The target is bacterial acyl carrier protein.

Target sequence: MSDDVFAAVARLLREELDLAGELRPEMRLVEDLELDSIRLLTLATAVEDRFFICLDEADEEAIVTLGDLVAVIAARRGGRDGE

Starting nanobody, numbered sequentially along the chain: EVQLVESGGGLVQPGGSLRLSCAASGRTFSILSMAWFRQAPGQEREFVAGIRHDGSRTLYADSVRGRFTNSRDNSKNTLYLQMNSLRAEDTAVYYCAARLGFIFSAVRRPSAIDYWGQGTLVTVSS

This is the structural model for those sequences.
């Protein structure tokens, strides 16, 4: 897991979602961080735009924890593919 | 629950233009990723265009790229499809579609769509 990606995601969570407290990779986005549907949408939108990536449908099922999200971002880093 | 109502379909000559509208009611429109699909007789529904809930990202099928423009007005709860340079193969029933999930690109798959409109017919014929 990339520590610089984790730190960037942690900043994003604090800035966009006003999350406080310690953030750890094993924390589940819904159960532990208590993100509802609207906040998950906000997070996904910010992730795509700040990291210049496109999430896909498989990522929706694969992303359960903060560490899962960081891993997907690290794997996809770079510009958005074309239209 | 979301209700989607398409309008603007009709008969148009090849090379012509047509603008489709989709009025949405029910749940907050601004959290929905939206898409247009189309279905010709004897064919499966085919993705045409998608637009993210905030309007900042779009996707297009290769067959319509450069000719169709998908847009949305969240203040009016309306999705639009501007269709230019129409061809006979564009003849189909066009459906407005909406998805609640947080992954935008899934809007390309019919199985990922949560709400469908009733469709509006577009006929491109000489």
């Amino acid at each position: 897991m990339s520590d610089d990606v984790f730190a960037a995601v942690a900043r994003l969570l604090r800035e966009e979602l006003d999350l406080a407290g310690e953030l750890r990779p094993e924390m589940r986005l819904v159960e532990d961080l208590e993100l509802d549907s609207i906040r998950l949408l906000t997070l996904a939108t910010a992730v795509e735009d700040r990291f210049f990536i496109c999430l896909d449908e498989a990522d929706e099922e694969a992303i359960v924890t903060l560490g899962d999200l960081v891993a997907v971002i690290a794997a996809r880093r770079g510009g958005r593919d074309g239209e | 629950e979301v209700q989607l109502v398409e309008s603007g379909g009709g008969l148009v000559q090849p090379g012509g233009s047509l603008r489709l509208s989709c009025a949405a009611s029910g749940r907050t429109f601004s959290i929905l990723s939206m898409a247009w699909f189309r279905q010709a007789p004897g064919q499966e529904r085919e993705f045409v265009a998608g637009i993210r809930h905030d309007g900042s990202r779009t996707l297009y099928a290769d067959s319509v790229r450069g000719r169709f423009t998908n847009s949305r007005d969240n203040s009016k709860n309306t999705l639009y499809l501007q269709m230019n340079s129409l061809r006979a193969e564009d003849t189909a029933v066009y459906y407005c579609a909406a998805r609640l999930g947080f992954i935008f690109s899934a809007v390309r798959r019919p199985s990922a769509i949560d709400y469908w409109g009733q469709g509006t017919l577009v006929t491109v014929s000489s």

All structures and effects on binding described here are computed predictions, not laboratory measurements.

## Trial 1: CDR2 and CDR3

The binder mutations D54->H, R57->K, G101->L and A112->Y are together predicted to destabilize the complex greatly relative to the starting design, which remains the baseline. In CDR2, R57 forms a salt bridge with target D49, rests against target E48 and hydrogen-bonds to the target backbone at E48 and I53. Binder D54 lies near the like-charged D49, while G101 and A112 in CDR3 only graze the target. The variant has no reliable pose, so the loss cannot be traced to a particular contact.

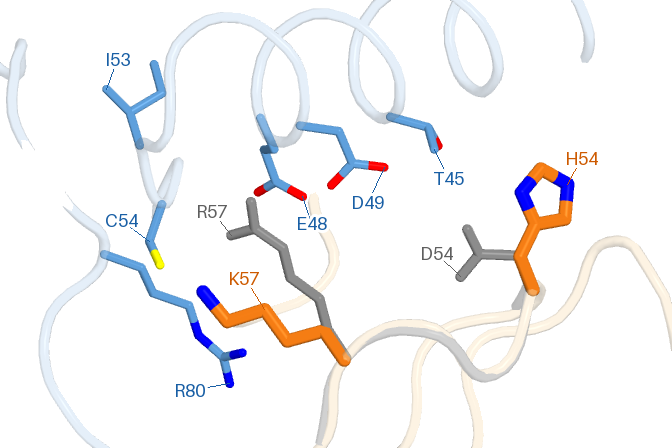
R57->K and D54->H, overlaid on the earlier pose near target E48, D49 and I53, with old side chains gray, new ones orange and target residues blue. These views use one predicted model apiece and draw its polar contacts as dashes; only those that persist from model to model count as bonds in the text.

## Trial 2: Position 106

A106->V in CDR3 is predicted to destabilize the complex severely and is dropped. Alanine sits against target E57, and with valine the binder cannot be placed with confidence. There may be too little room for a branched side chain.

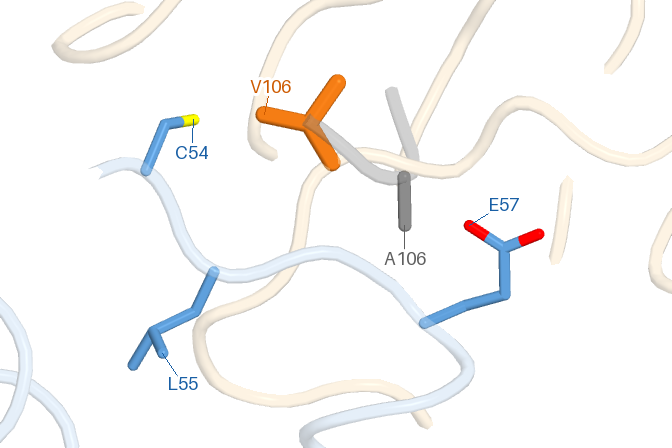
A106->V beside target C54, L55 and E57.

## Trial 3: Position 102

The CDR3 mutation F102->E is predicted to destabilize the complex, so the baseline stands. Phenylalanine lies across target L40, L41, A44 and E60. Glutamate still reaches both leucines but loses A44 and brings a negative charge near E60. Poorer hydrophobic coverage and repulsion are the likely costs.

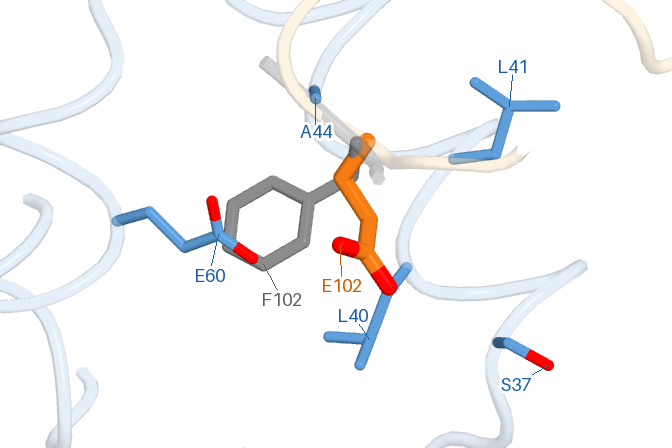
F102->E among target L40, L41, A44 and E60.

## Trial 4: Two arginines and the CDR3 loop

Combining R57->D, G101->K, F102->I and R109->Y is predicted to destabilize the complex greatly, and none is kept. In the baseline, binder R57 and R109 form salt bridges with target D49 and E57, respectively, and F102 covers the hydrophobic patch. The variant docks too uncertainly for its contacts to be read. Removing both arginines from an acidic surface is a plausible cause, though no mutation is isolated.

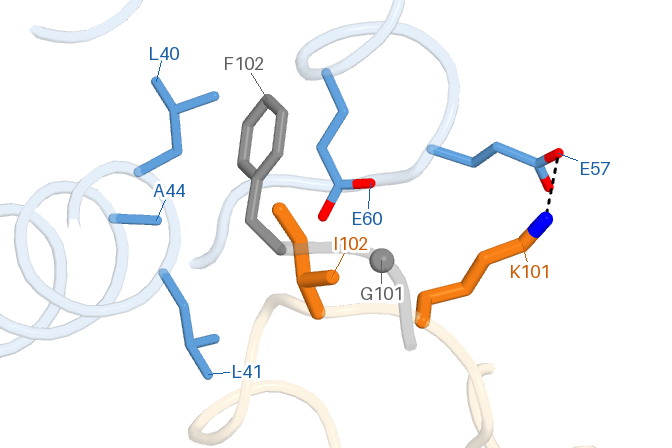
F102->I and G101->K near target L40, L41, A44 and E60.

## Trial 5: Leucine at 103

I103->L in CDR3 is predicted to destabilize the complex sharply and is discarded. Isoleucine nestles against target L55, D56 and E60, whereas leucine yields no dependable pose. The two are the same size, which suggests that shape matters here, particularly branching next to the backbone.

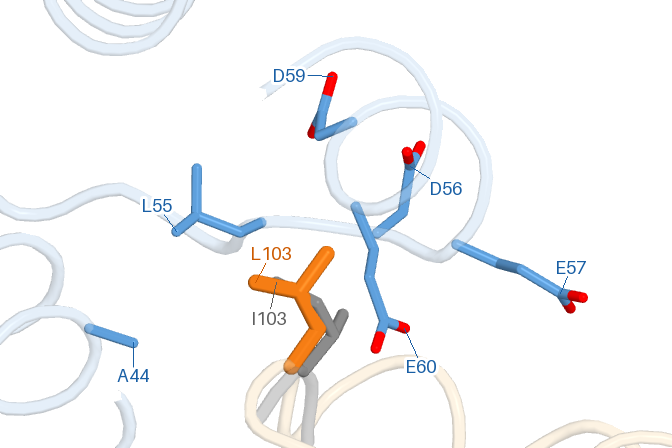
I103->L beside target L55, D56 and E60.

## Trial 6: Valine at 103

I103->V is predicted to stabilize the complex and enters the baseline. Valine keeps the contacts with target L55, D56 and E60, and the backbones of binder V103 and F102 both gain hydrogen bonds to E60. A shorter side chain with the same branch point may let the loop settle more comfortably.

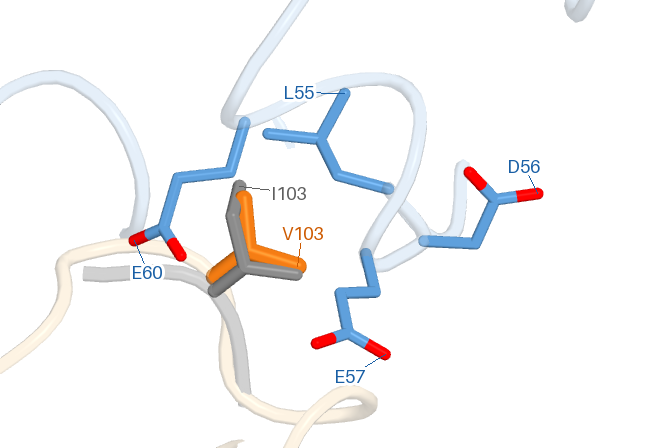
I103->V with target L55, D56, E57 and E60.

## Trial 7: Threonine at 52

In CDR2, R52->T is predicted to destabilize the complex greatly, leaving the V103 baseline in place. Arginine forms salt bridges with target E48 and D49, which a short, neutral threonine cannot replace. No credible pose emerges, suggesting that this docking arrangement relies on the charge pairing.

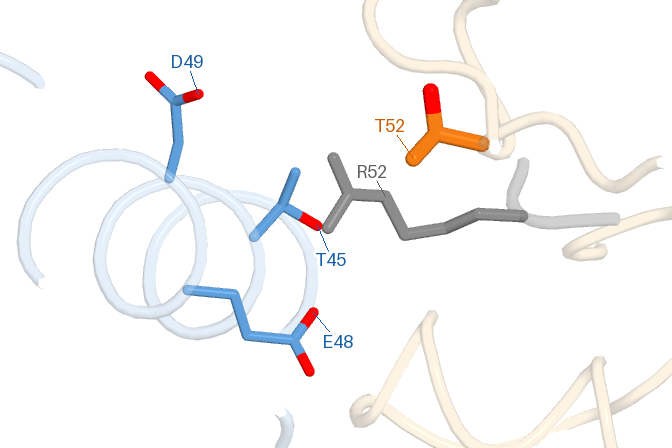
R52->T near target T45, E48 and D49.

## Trial 8: Tyrosine at 53

H53->Y, also in CDR2, is predicted to destabilize the complex severely and is not kept. Histidine leans on target L41 and hydrogen-bonds to target T45. The tyrosine variant's placement is uncertain, perhaps because the larger ring does not fit while the rest of the binder is unchanged.

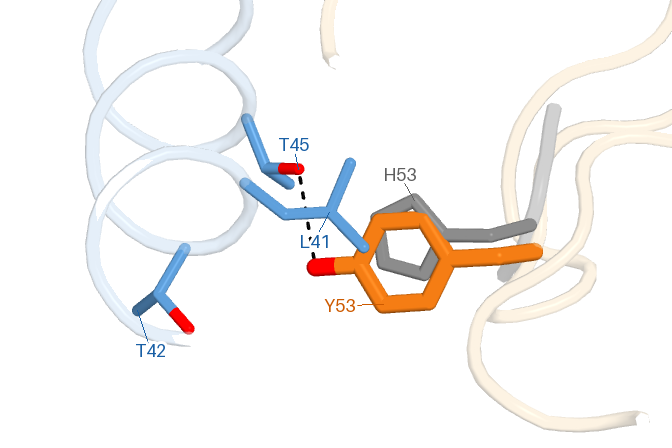
H53->Y beside target L41, T42 and T45.

## Trial 9: Position 29

F29->D in CDR1 is predicted to leave stability about the same, and the baseline keeps F29. Neither residue makes a lasting target contact, yet the binder shifts. Its R52 gives up the salt bridges to target E48 and D49 and moves against target L41, which binder H53 leaves. Binder L32 gains contacts with target S37 and L41. These changes appear to offset each other.

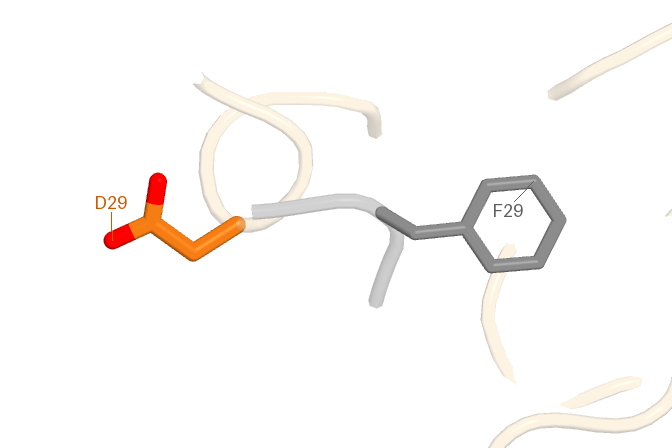
F29->D, with the old binder overlaid on the new pose and no target residue near enough to draw.

## Trial 10: Positions 52, 53, 103 and 109

Together, R52->T, H53->Y, V103->I and R109->G are predicted to destabilize the complex greatly, so the baseline holds. In a shifted pose, T52 only brushes target T45, while Y53 meets target I38 and L41 and hydrogen-bonds to target T42. I103 retains valine's contacts, including the backbone hydrogen bond, but G109 loses the packing and salt bridge with target E57. The salt bridges lost at 52 and 109 may outweigh a new one between binder R57 and target E48.

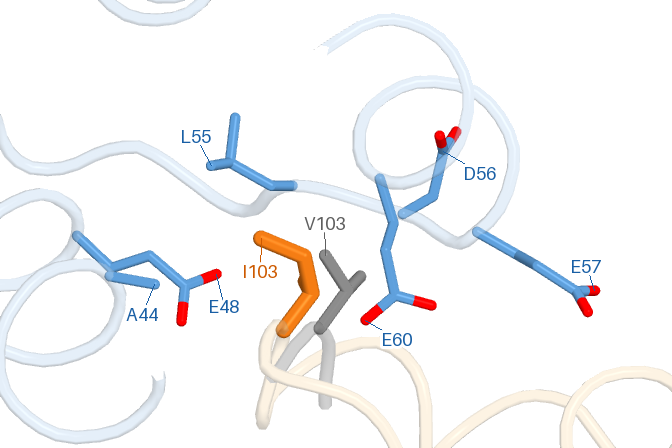
V103->I near target L55, D56 and E60.

## Trial 11: Tryptophan at 53

H53->W is predicted to destabilize the complex sharply and is set aside. The baseline histidine fits against target L41 and T45, but tryptophan gives no trustworthy pose. As with tyrosine alone, extra bulk seems poorly tolerated in this setting.

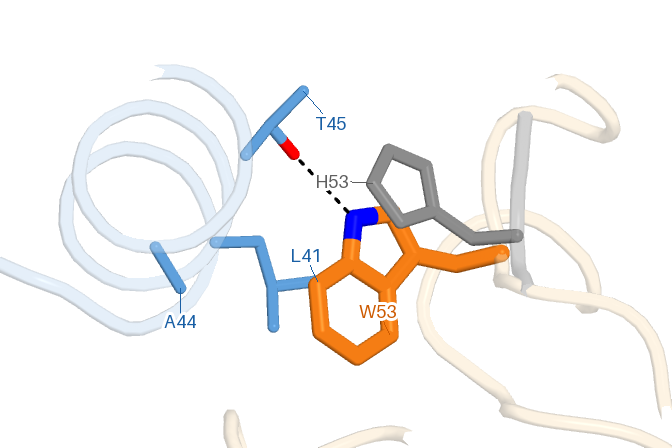
H53->W beside target L41, A44 and T45.

## Trial 12: Asparagine at 52

The mutation R52->N is predicted to destabilize the complex greatly, and the baseline is unchanged. Asparagine lacks the reach and charge with which arginine engages target E48 and D49, and the binder finds no well-defined placement. As with threonine alone, apparently nothing compensates for the missing salt bridges.

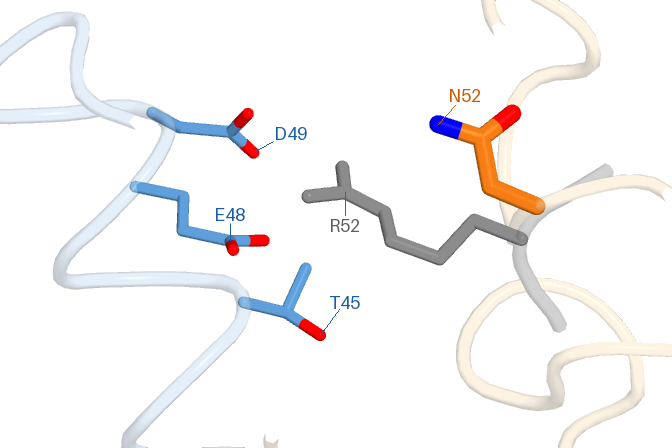
R52->N near target T45, E48 and D49.

## Trial 13: All three CDRs

F29->D, R52->T, H53->Y and L100->K are jointly predicted to stabilize the complex, and all four join V103 in the baseline.

The pose shifts, and Y53 lies on target I38 and L41, while D29, T52 and K100 make no persistent target contact. Binder L32 gains target S37, and binder S105 gains a hydrogen bond to target E48. Binder R57 trades its packing and hydrogen bond at E48 for contact with target T45, and binder D54 escapes the like charge of target D49.

R52->T and H53->Y are each unfavorable alone, so the combination probably supports a different fit. L100->K is the only mutation not seen before, but it is not tested alone, and no single change can take the credit.

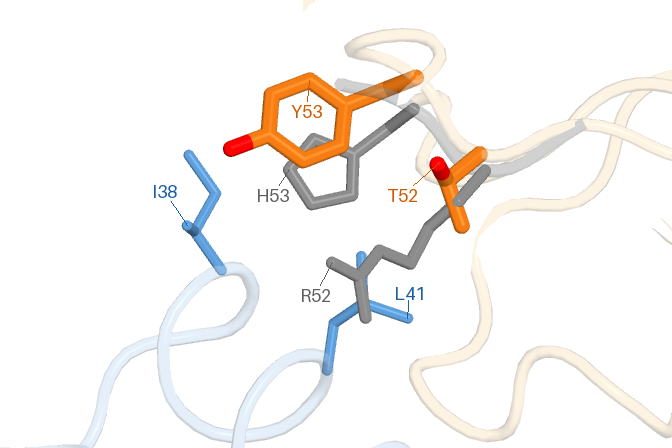
H53->Y and R52->T with target I38 and L41, the old binder overlaid on the new pose.

## Trial 14: Larger side chains in CDR1 and CDR3

The set L32->Y, F102->Y, S105->T and A106->W is predicted to destabilize the complex severely and is dropped. In the baseline, L32 touches target S37 and I38, F102 covers the hydrophobic patch, S105 hydrogen-bonds to target E48 and the L55 backbone, and A106 abuts target D56 and E57. Every replacement is larger, so crowding is plausible, but there is no reliable pose to show where.

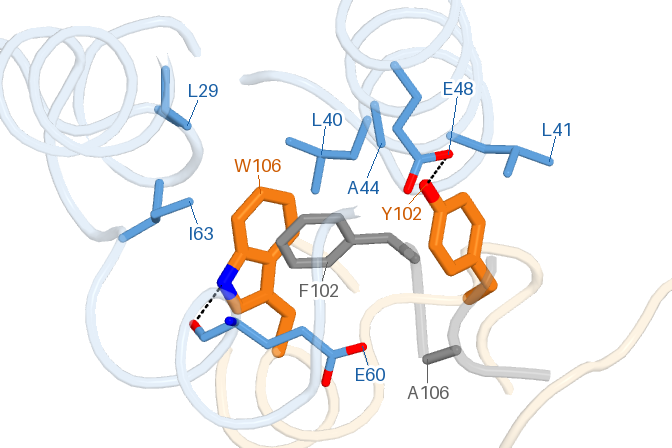
F102->Y and A106->W with target L40, L41, A44, E48 and E60.

## Trial 15: Threonine at 103

V103->T is predicted to stabilize the complex and is carried forward. Threonine preserves valine's packing against target L55, D56 and E60 and the backbone hydrogen bond to E60. It adds hydrogen bonds to the D56 backbone and to E60, so a hydroxyl on a valine-like shape seems to suit this polar site. Binder S105 exchanges its bond to the L55 backbone for contact with target C54, and binder R57 leaves target T45.

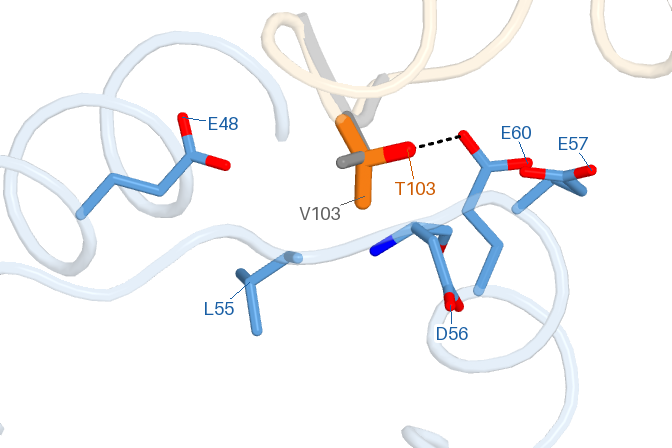
V103->T among target L55, D56, E57 and E60.

## Trial 16: Positions 33, 53, 103 and 112

S33->A, Y53->W, T103->I and A112->G in combination are predicted to destabilize the complex, so the T103 baseline stays. W53 keeps target I38 but loses target L41, which binder L32 also releases. I103 adds contact with target D59 but forfeits threonine's side-chain hydrogen bonds, and G112 scarcely reaches target E57, where alanine rests. Position 33 has no steady contact either way. Any of these losses could contribute.

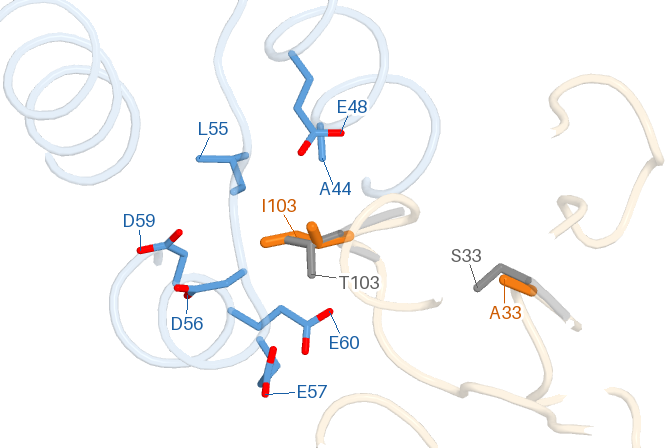
T103->I and S33->A with target L55, D56, D59 and E60.

## Trial 17: Position 101

G101->R in CDR3 is predicted to destabilize the complex greatly and is not adopted. Glycine only skims target E60, whereas arginine presses against it and forms salt bridges with target E60 and E61. However, binder T103 loses its backbone hydrogen bond to E60, and binder A112 loses target E57. The contacts do not fully explain so large a loss; the loop may need glycine's small size or flexibility.

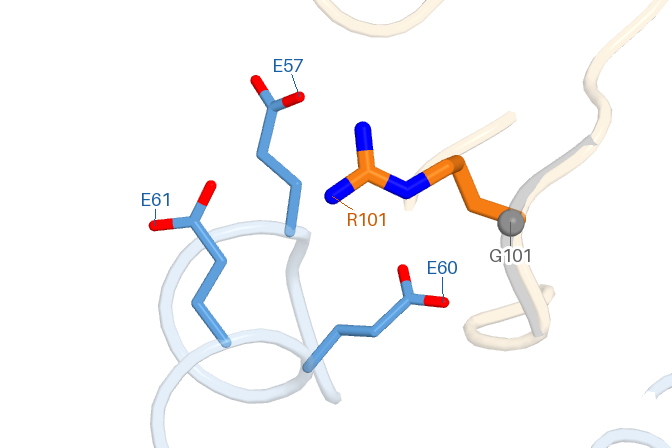
G101->R near target E57, E60 and E61.

## Trial 18: Positions 53, 99, 105 and 111

Y53->K, R99->N, S105->A and S111->H are collectively predicted to destabilize the complex severely, and the baseline is retained. They alter the ring resting on target I38 and L41, the salt bridge from R99 to target E60, and the hydrogen bonds from S105 and S111 to target E48 and E57, respectively. The variant cannot be confidently positioned, and each mutation's share is unknown.

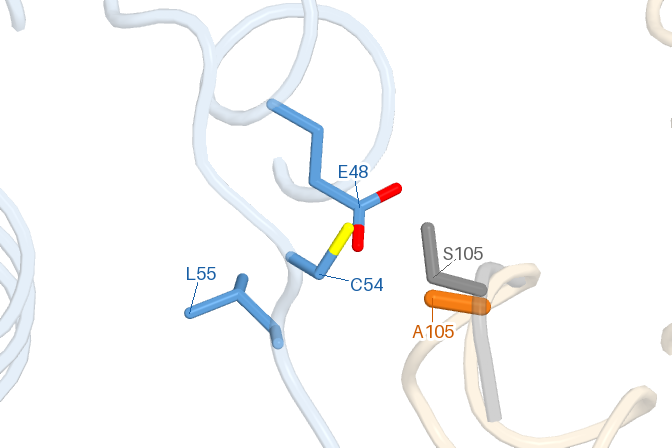
S105->A, overlaid on the earlier pose near target E48, C54 and L55.

## What the predictions favor

The best design carries F29->D, R52->T, H53->Y, L100->K and I103->T. It is predicted to form a far more stable complex than the starting design, with a confidently modelled interface.

Final sequence: EVQLVESGGGLVQPGGSLRLSCAASGRTDSILSMAWFRQAPGQEREFVAGITYDGSRTLYADSVRGRFTNSRDNSKNTLYLQMNSLRAEDTAVYYCAARKGFTFSAVRRPSAIDYWGQGTLVTVSS

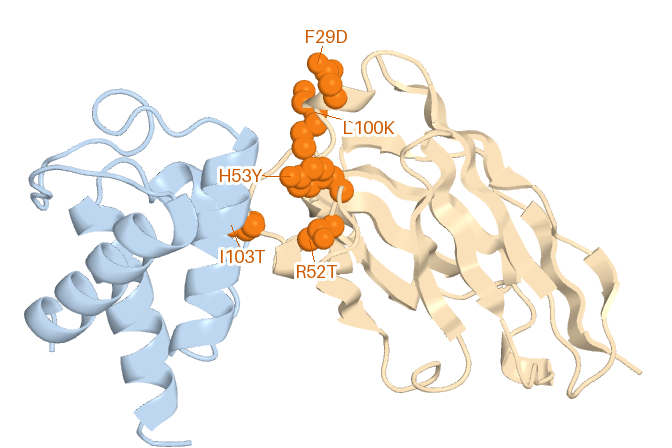
The whole final complex, with the target pale blue, the binder pale orange and side chains that differ from the start as orange spheres.

The predictions favor a binder that covers the target's hydrophobic helical patch and pairs with the acidic residues beside it. Phenylalanine at binder position 102 covers target L40, L41 and A44, while binder L32 and Y53 extend the coverage to target I38. Position 103 does best with a small side chain branched next to the backbone, especially threonine, which can hydrogen-bond to target D56 and E60. Binder arginines 57, 99 and 109 pair with target D49, E60 and E57, respectively, and serines 105 and 111 add hydrogen bonds, although these five positions are only tested in combinations.

The predictions disfavor a negative charge at 102, leucine at 103, and more bulk at G101 or A106, even when a larger residue adds salt bridges. They also favor treating 52 and 53 as dependent on their surroundings: arginine and histidine suit the original pose, while threonine and tyrosine come out ahead only together with D29 and K100.